Mutational analysis of an antibody Fv against a bacterial toxin

The starting design is an antibody Fv modelled against a largely helical surface of a bacterial toxin.

Target: MSRADFTVVLSELAALDLADILQYTLEQWGERQMNLYAAKLNRGVRQLAANPQLGKPREDWFPGCRCFPVEHHLALYAVVEHEVRIARFFHERVDVPRHLP

Starting design: VH: DVQLQESGPSLVKPSQTLSLTCSVTGDSITNAVWSWIRKFPGNRLEYMGFVAFFDSTYYNPSLKSRISITRDTSKNQYYLDLNSVTTEDTATYYCANSNRGYWGQGTLVTVSA VL: DIVLTQSPATLSVTPGNSVSLSCRASQSINKILHWYQQKSHESPRLLIKYASTLMSGIPSRFSGSGSGTDFTLSINSVETEDFGMYFCQQLYSDPSTFGGGTKLEIK

Predicted complex (target, then binder):
């Protein structure tokens, strides 16, 4: 039995979160490590595209919110129609409510 | 040491497709966010959209699905296609890397019969 | 769309004096606001990201402050190379939007 993957949609802010993460990795550990980490993040996002229910519900953060750990970061997303709409990527140690409205 | 350069036609006729290329040197485009932004006469700026990791894209709803942004990581280039242009699309078009603040010098595209 | 209103539209200043430029958002954008400088015939330059984070290579006379709806770019002791256009960009809500700009010119 096959299952069509969901489309991953990034907000601009989520895309900037990812770019900041990878820029920091580049600056601290170099291009090879940045590319390895980018590949790991990509695999985690593809897991969500294949199975959007993997994330834990966090309705207390925003309506429809789910969170899913990807390496040392959390993807905050919602599932709408056939899309995984990623709102943010935060470091796993971030106190998420302090960075939401 | 990262440089972005826009290229493409400076004159496009109404109803045609405006196609621009951004060539990036000094860094790989693979793991970043690559945007198109335009400045209208009168200095109003409009964010058009991006292509990013995983070939994920975002397009400003104001462009009503006329827009496509794609990338070719083997050429280290990304592209803007804007369909069905009108004279209201006359603007200076910039490619940009938003999180590092690098912008190209811009290219003026005039849409005129 | 979130509207960013920049004021004043033009600011004339004698080099050596300090100035503040305002950017106001039509609704809260937390601190997700960037400041750019664009001189004539040059590419825009990112000065400040996330309201207050000074970019590497930008002189320390530039600073940013604010959260929510009211944001300020400050330039201590303006130098002749600082003249040009300044604009803000919000990245909190899609689509990202820009302010109308403030022209900083020599008095």
């Amino acid at each position: 039995m096959s299952r069509a993957d969901f489309t991953v949609v990034l907000s601009e802010l989520a895309a900037l979160d990812l770019a900041d993460i990878l820029q920091y990795t580049l600056e601290q550990w170099g291009e090879r490590q940045m590319n390895l980490y980018a590949a790991k993040l990509n695999r985690g996002v593809r897991q969500l595209a294949a199975n959007p229910q993997l994330g834990k519900p966090r309705e207390d953060w925003f309506p429809g919110c789910r969170c899913f750990p990807v390496e040392h970061h959390l993807a905050l997303y919602a599932v709408v129609e056939h899309e995984v709409r990623i709102a943010r990527f935060f470091h796993e140690r971030v106190d998420v409510p302090r960075h939401l409205p | 040491d990262v440089q972005l350069q826009e290229s493409g036609p400076s004159l496009v006729k109404p109803s045609q497709t405006l196609s621009l290329t951004c060539s990036v040197t000094g860094d790989s485009i693979t793991n970043a966010v690559w945007s198109w932004i335009r400045k209208f006469p009168g200095n109003r700026l409009e964010y058009m959209g991006f292509v990013a990791f995983f070939d994920s894209t975002y397009y400003n709803p104001s462009l009503k699905s006329r827009i496509s942004i794609t990338r070719d990581t083997s050429k280290n280039q990304y592209y803007l296609d804007l369909n069905s242009v009108t004279t209201e699309d006359t603007a200076t078009y910039y490619c940009a890397n938003s999180n590092r603040g690098y912008w190209g010098q811009g290219t003026l595209v005039t849409v005129s019969a | 769309d979130i509207v960013l209103t920049q004021s004043p539209a033009t600011l004339s200043v004698t080099p050596g004096n300090s100035v503040s430029l305002s950017c106001r958002a039509s609704q809260s954008i937390n601190k997700i606001l960037h400041w750019y400088q664009q001189k004539s015939h040059e590419s825009p330059r990112l000065l400040i990201k996330y309201a207050s984070t000074l970019m590497s290579g930008i002189p320390s006379r530039f600073s940013g402050s604010g959260s929510g709806t009211d944001f300020t770019l400050s330039i201590n002791s303006v130098e002749t190379e600082d003249f040009g256009m300044y604009f803000c960009q919000q990245l909190y809500s899609d689509p990202s939007t820009f302010g109308g700009g403030t022209k900083l010119e020599i008095k």

Numbering is sequential along each chain rather than by an antibody scheme. Binder residues are labelled VH or VL, and unlabelled residues belong to the target. VH F50, F53 and F54 in CDR-H2 cover a mostly hydrophobic stretch from L10 to L22. VH Y47 and VL L91 and D94 surround E12, VH N31 reaches N35, and VL K49 and Y50 engage D20.

All structures and binding outcomes here are computer predictions, not measurements. Each mutant is built on and compared with the best design so far, called the reference.

After VH N99D and VL N30T, the Fv is predicted to hold the toxin more loosely than the reference does. VH 99, in CDR-H3, still touches A19 but now places a carboxylate near D20, a likely source of repulsion. VL 30 gives up only a marginal contact.

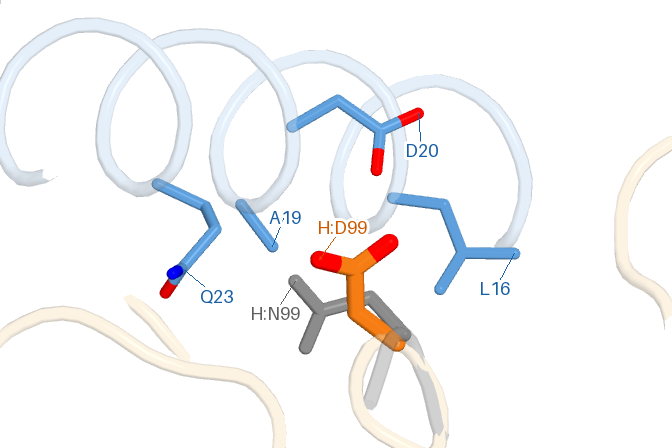
VH N99D near L16, A19, D20 and Q23, with the old side chain gray, the new one orange and target residues blue. In every panel, a dashed line is a polar contact in that particular model; the text follows the consensus of the predictions, so the two can differ.

In the presence of VH N31D and VL Y92R, predicted binding is diminished. VH 31, in CDR-H1, stays against L22 but loses its hydrogen bond to N35, and a charge may be poorly suited beside leucine. VL R92 settles against P101. Either mutation could be responsible.

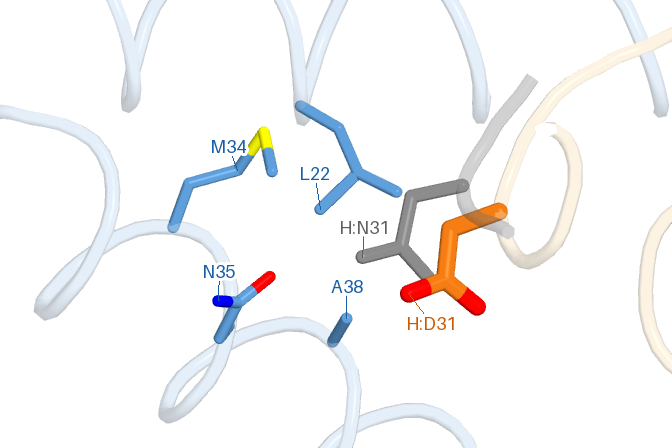
VH N31D with L22, M34, N35 and A38.

With VL Y50H and D94G installed, the Fv is expected to be an inferior binder. Histidine fails to keep the tyrosine's hydrogen bond to D20. Glycine removes a like charge near E12, but also the contact with S11 and the bond to the E12 backbone. VH Y47 loses its bond to E12 too, and these losses plausibly outweigh the electrostatic relief.

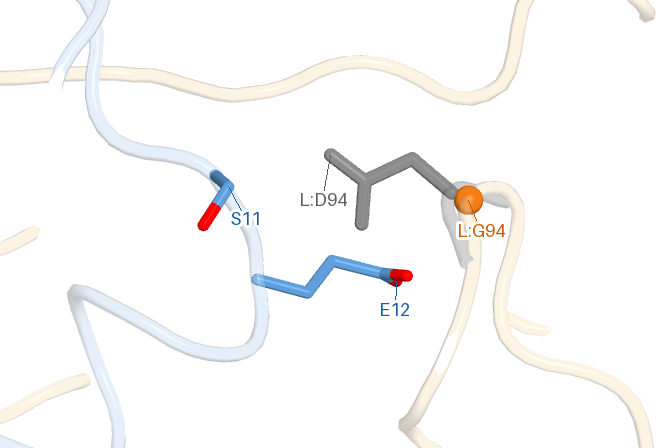
VL D94G with S11 and E12.

With VH Y58N and VL S93R, the modelled Fv holds the target more firmly. The CDR-H2 tyrosine only grazes L10, whereas the shorter asparagine hydrogen-bonds to its backbone. VL 93 has no persistent contact in either form, so the new bond is the likelier cause. Both mutations enter the reference.

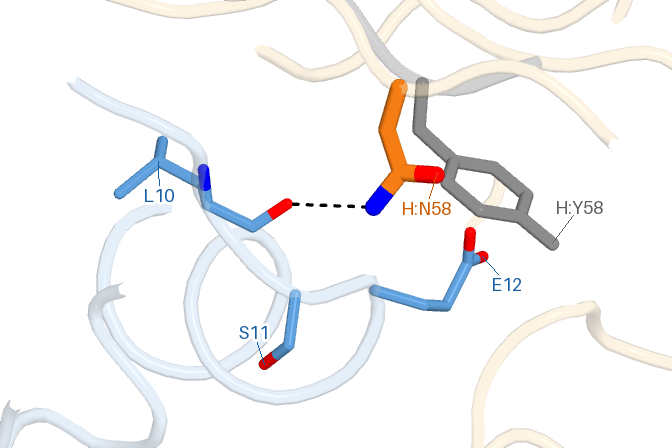
VH Y58N with L10, S11 and E12.

After VH T57S and VL Y92G, the predicted grip is about as tight as that of the reference, which is retained. VH 57 remains at the fringe of V9. Glycine gives up most of the tyrosine's contact with L13, suggesting that this CDR-L3 ring is dispensable.

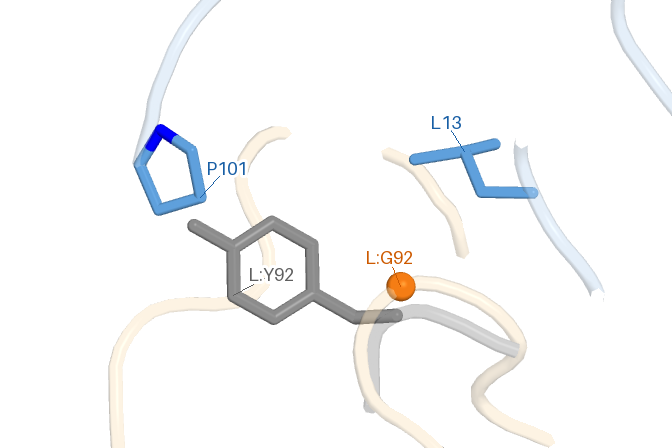
VL Y92G with L13 and P101.

In the presence of VH S56T and N99G, computed binding appears unaffected. Threonine still rests on L10 but lacks the serine's bonds to the V8 and L10 backbone, while glycine largely withdraws from L16 and A19. A hydrogen bond from VH R100 to Q23 appears and may compensate.

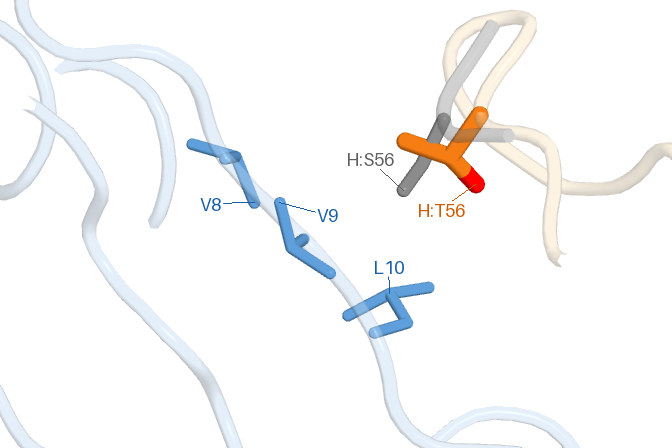
VH S56T with V8, V9 and L10.

With VH T57V and N99I installed, the Fv is predicted to be an equivalent binder. Valine only skims V9, and isoleucine meets L16 and A19 as asparagine does. VH 99 thus seems tolerant of neutral side chains of varied size.

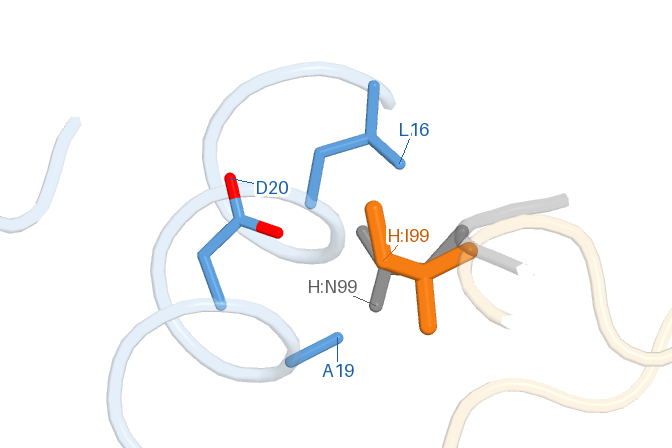
VH N99I with L16, A19 and D20.

With VL I32F and Y92L, the modelled Fv holds the target just as firmly. Phenylalanine takes over the CDR-L1 contact with L13, and VL 92 shifts from L13 to P101. The bond from VL Y50 to D20 disappears without evident net cost.

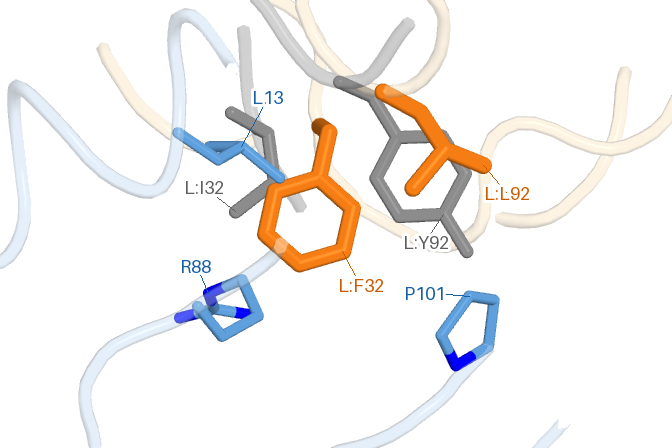
VL Y92L and I32F with L13, R88 and P101.

After VH N31L and F53L, the Fv is predicted to hold the toxin more tightly. VH L31 forfeits the bond to N35 but offers L22 and M34 a nonpolar partner, so that bond is unlikely to be essential. VH L53 keeps L18 and L22 while releasing A19, and VH V33 gains L16. A better hydrophobic fit may explain the gain, though the mutations' shares are unresolved. This mutant becomes the reference.

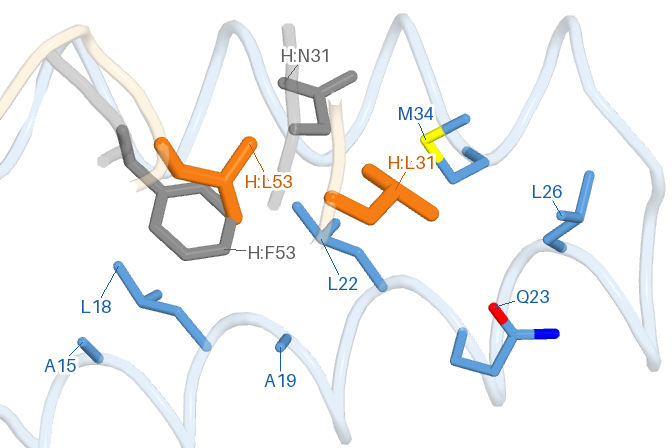
VH N31L and F53L with A15, L18, A19, L22, Q23, L26 and M34.

In the presence of VH L53F and N58F, predicted binding is greatly diminished. The restored ring at VH 53 touches L18 and L22 as leucine does. VH F58, however, loses the contact with V9, and its side chain cannot bond to the L10 backbone. VH Y47 and S98 also lose their bonds to E12, pointing to a broader disturbance of the polar contacts.

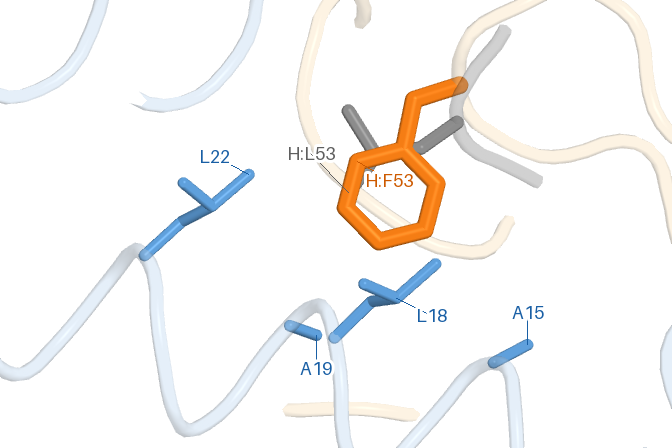
VH L53F with A15, L18, A19 and L22.

With VH A32S and VL L91N installed, the Fv is expected to bind about as well as the reference. VH 32 stays peripheral to A19. VL N91 adds a hydrogen bond to E12 while VH S98 loses one, possibly an even exchange.

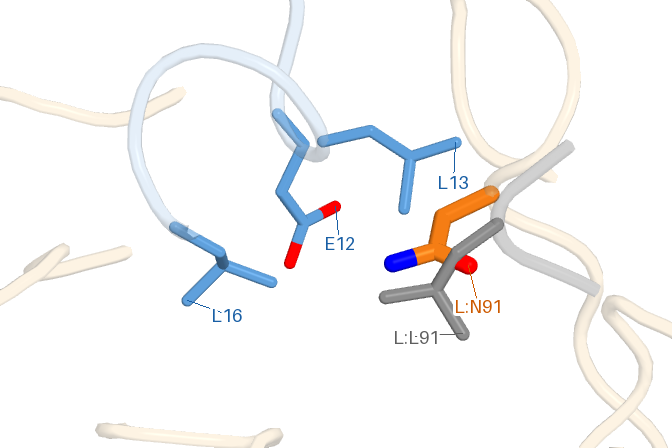
VL L91N with E12, L13 and L16.

With VH F50W and S98D, the modelled Fv holds the target less firmly. Tryptophan keeps E12 and A15 and trades S11 for L10. Aspartate replaces the serine's hydrogen bond to E12 with a like charge, which offers the simpler explanation, although the larger ring may contribute.

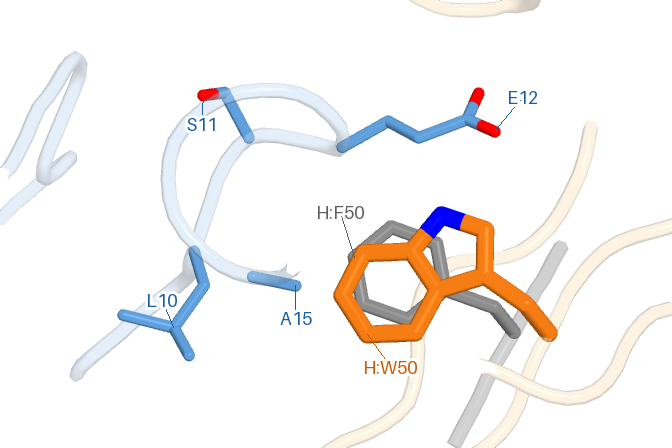
VH F50W with L10, S11, E12 and A15.

After VL L91R and D94E, the predicted hold is about as tight as before. Arginine forms a salt bridge with E12, and glutamate keeps S11 and bonds to the E12 backbone. The contacts do not explain why these additions bring no gain, and the reference stands.

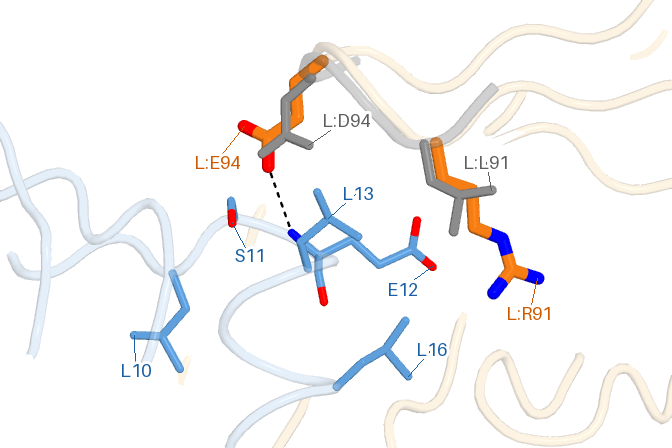
VL D94E and L91R with L10, S11, E12, L13 and L16.

In the presence of VH F50L and VL Y92W, computed binding falls sharply. Leucine retains A15 but abandons S11 and E12. VH Y47 loses its bond to E12, and VH L31 leaves L22. Although tryptophan spreads across L13, L100 and P101, this does not compensate, suggesting that the VH 50 ring helps seat the interface.

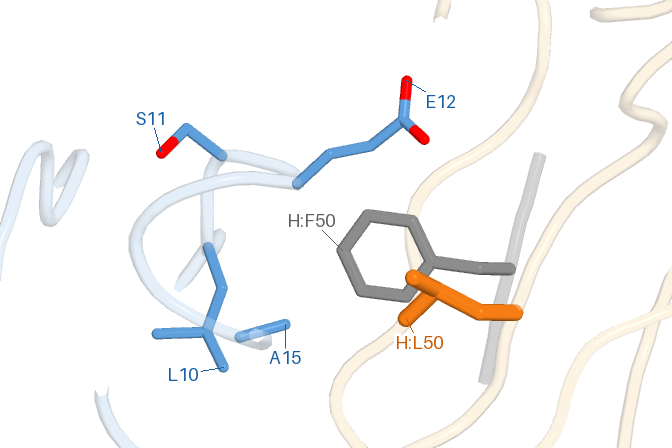
VH F50L with L10, S11, E12 and A15.

With VH T30R and L53V installed, the Fv is predicted to be a superior binder. Threonine makes no lasting contact, whereas the long arginine reaches from CDR-H1 to form a salt bridge with E31 and a hydrogen bond to N35. Valine preserves the contacts with L18 and L22. The arginine is the more probable source of the gain, and both mutations are kept.

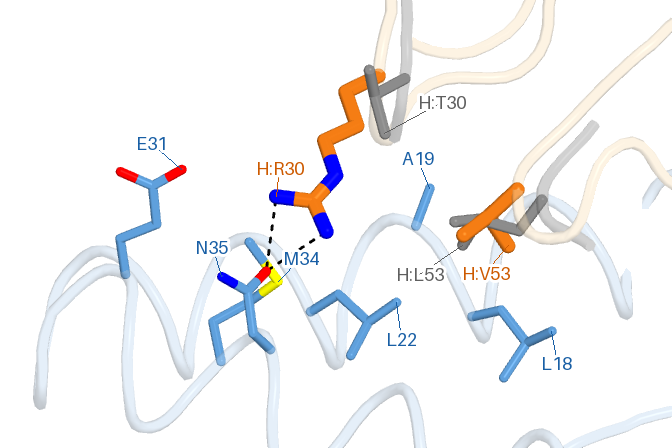
VH L53V and T30R with L18, A19, L22, E31, M34 and N35.

This mutant is the best design overall, carrying VH T30R, N31L, F53V and Y58N and VL S93R. Its interface is modelled with confidence, and its predicted binding is far better than that of the starting design.

Final design: VH: DVQLQESGPSLVKPSQTLSLTCSVTGDSIRLAVWSWIRKFPGNRLEYMGFVAVFDSTNYNPSLKSRISITRDTSKNQYYLDLNSVTTEDTATYYCANSNRGYWGQGTLVTVSA VL: DIVLTQSPATLSVTPGNSVSLSCRASQSINKILHWYQQKSHESPRLLIKYASTLMSGIPSRFSGSGSGTDFTLSINSVETEDFGMYFCQQLYRDPSTFGGGTKLEIK

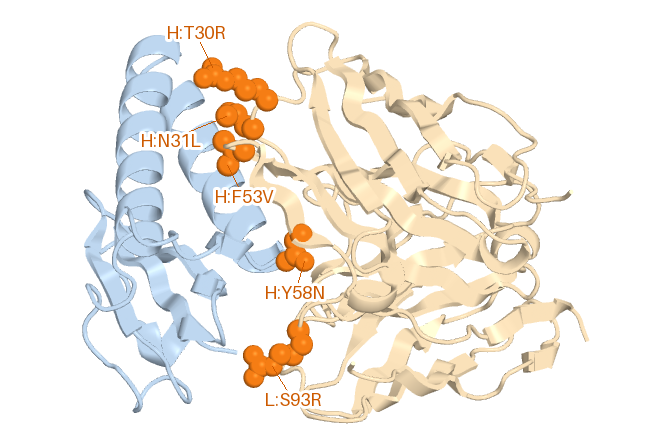
The final complex, with the target pale blue, the binder pale orange and side chains that differ from the start as orange spheres.

The predictions favor a VH-dominated interface with a hydrophobic center and polar anchors at either end, although paired mutations leave individual contributions inferred. The center suits leucine at VH 31 against L22 and M34, a compact aliphatic residue at VH 53 against L18 and L22, and phenylalanine at VH 50 over S11, E12 and A15. The anchors are arginine at VH 30 for E31 and N35, and asparagine at VH 58 for the L10 backbone. E12 is well served by hydrogen-bond donors at VH 47 and 98, with aspartate or glutamate at VL 94 reaching its backbone. Changes at VH 57 and VL 91, and added contact at VL 92, show no benefit. The substitutions to avoid are aspartate at VH 31, 98 or 99, an aromatic ring at VH 58, and those that strip contacts around E12, such as leucine at VH 50 or glycine at VL 94.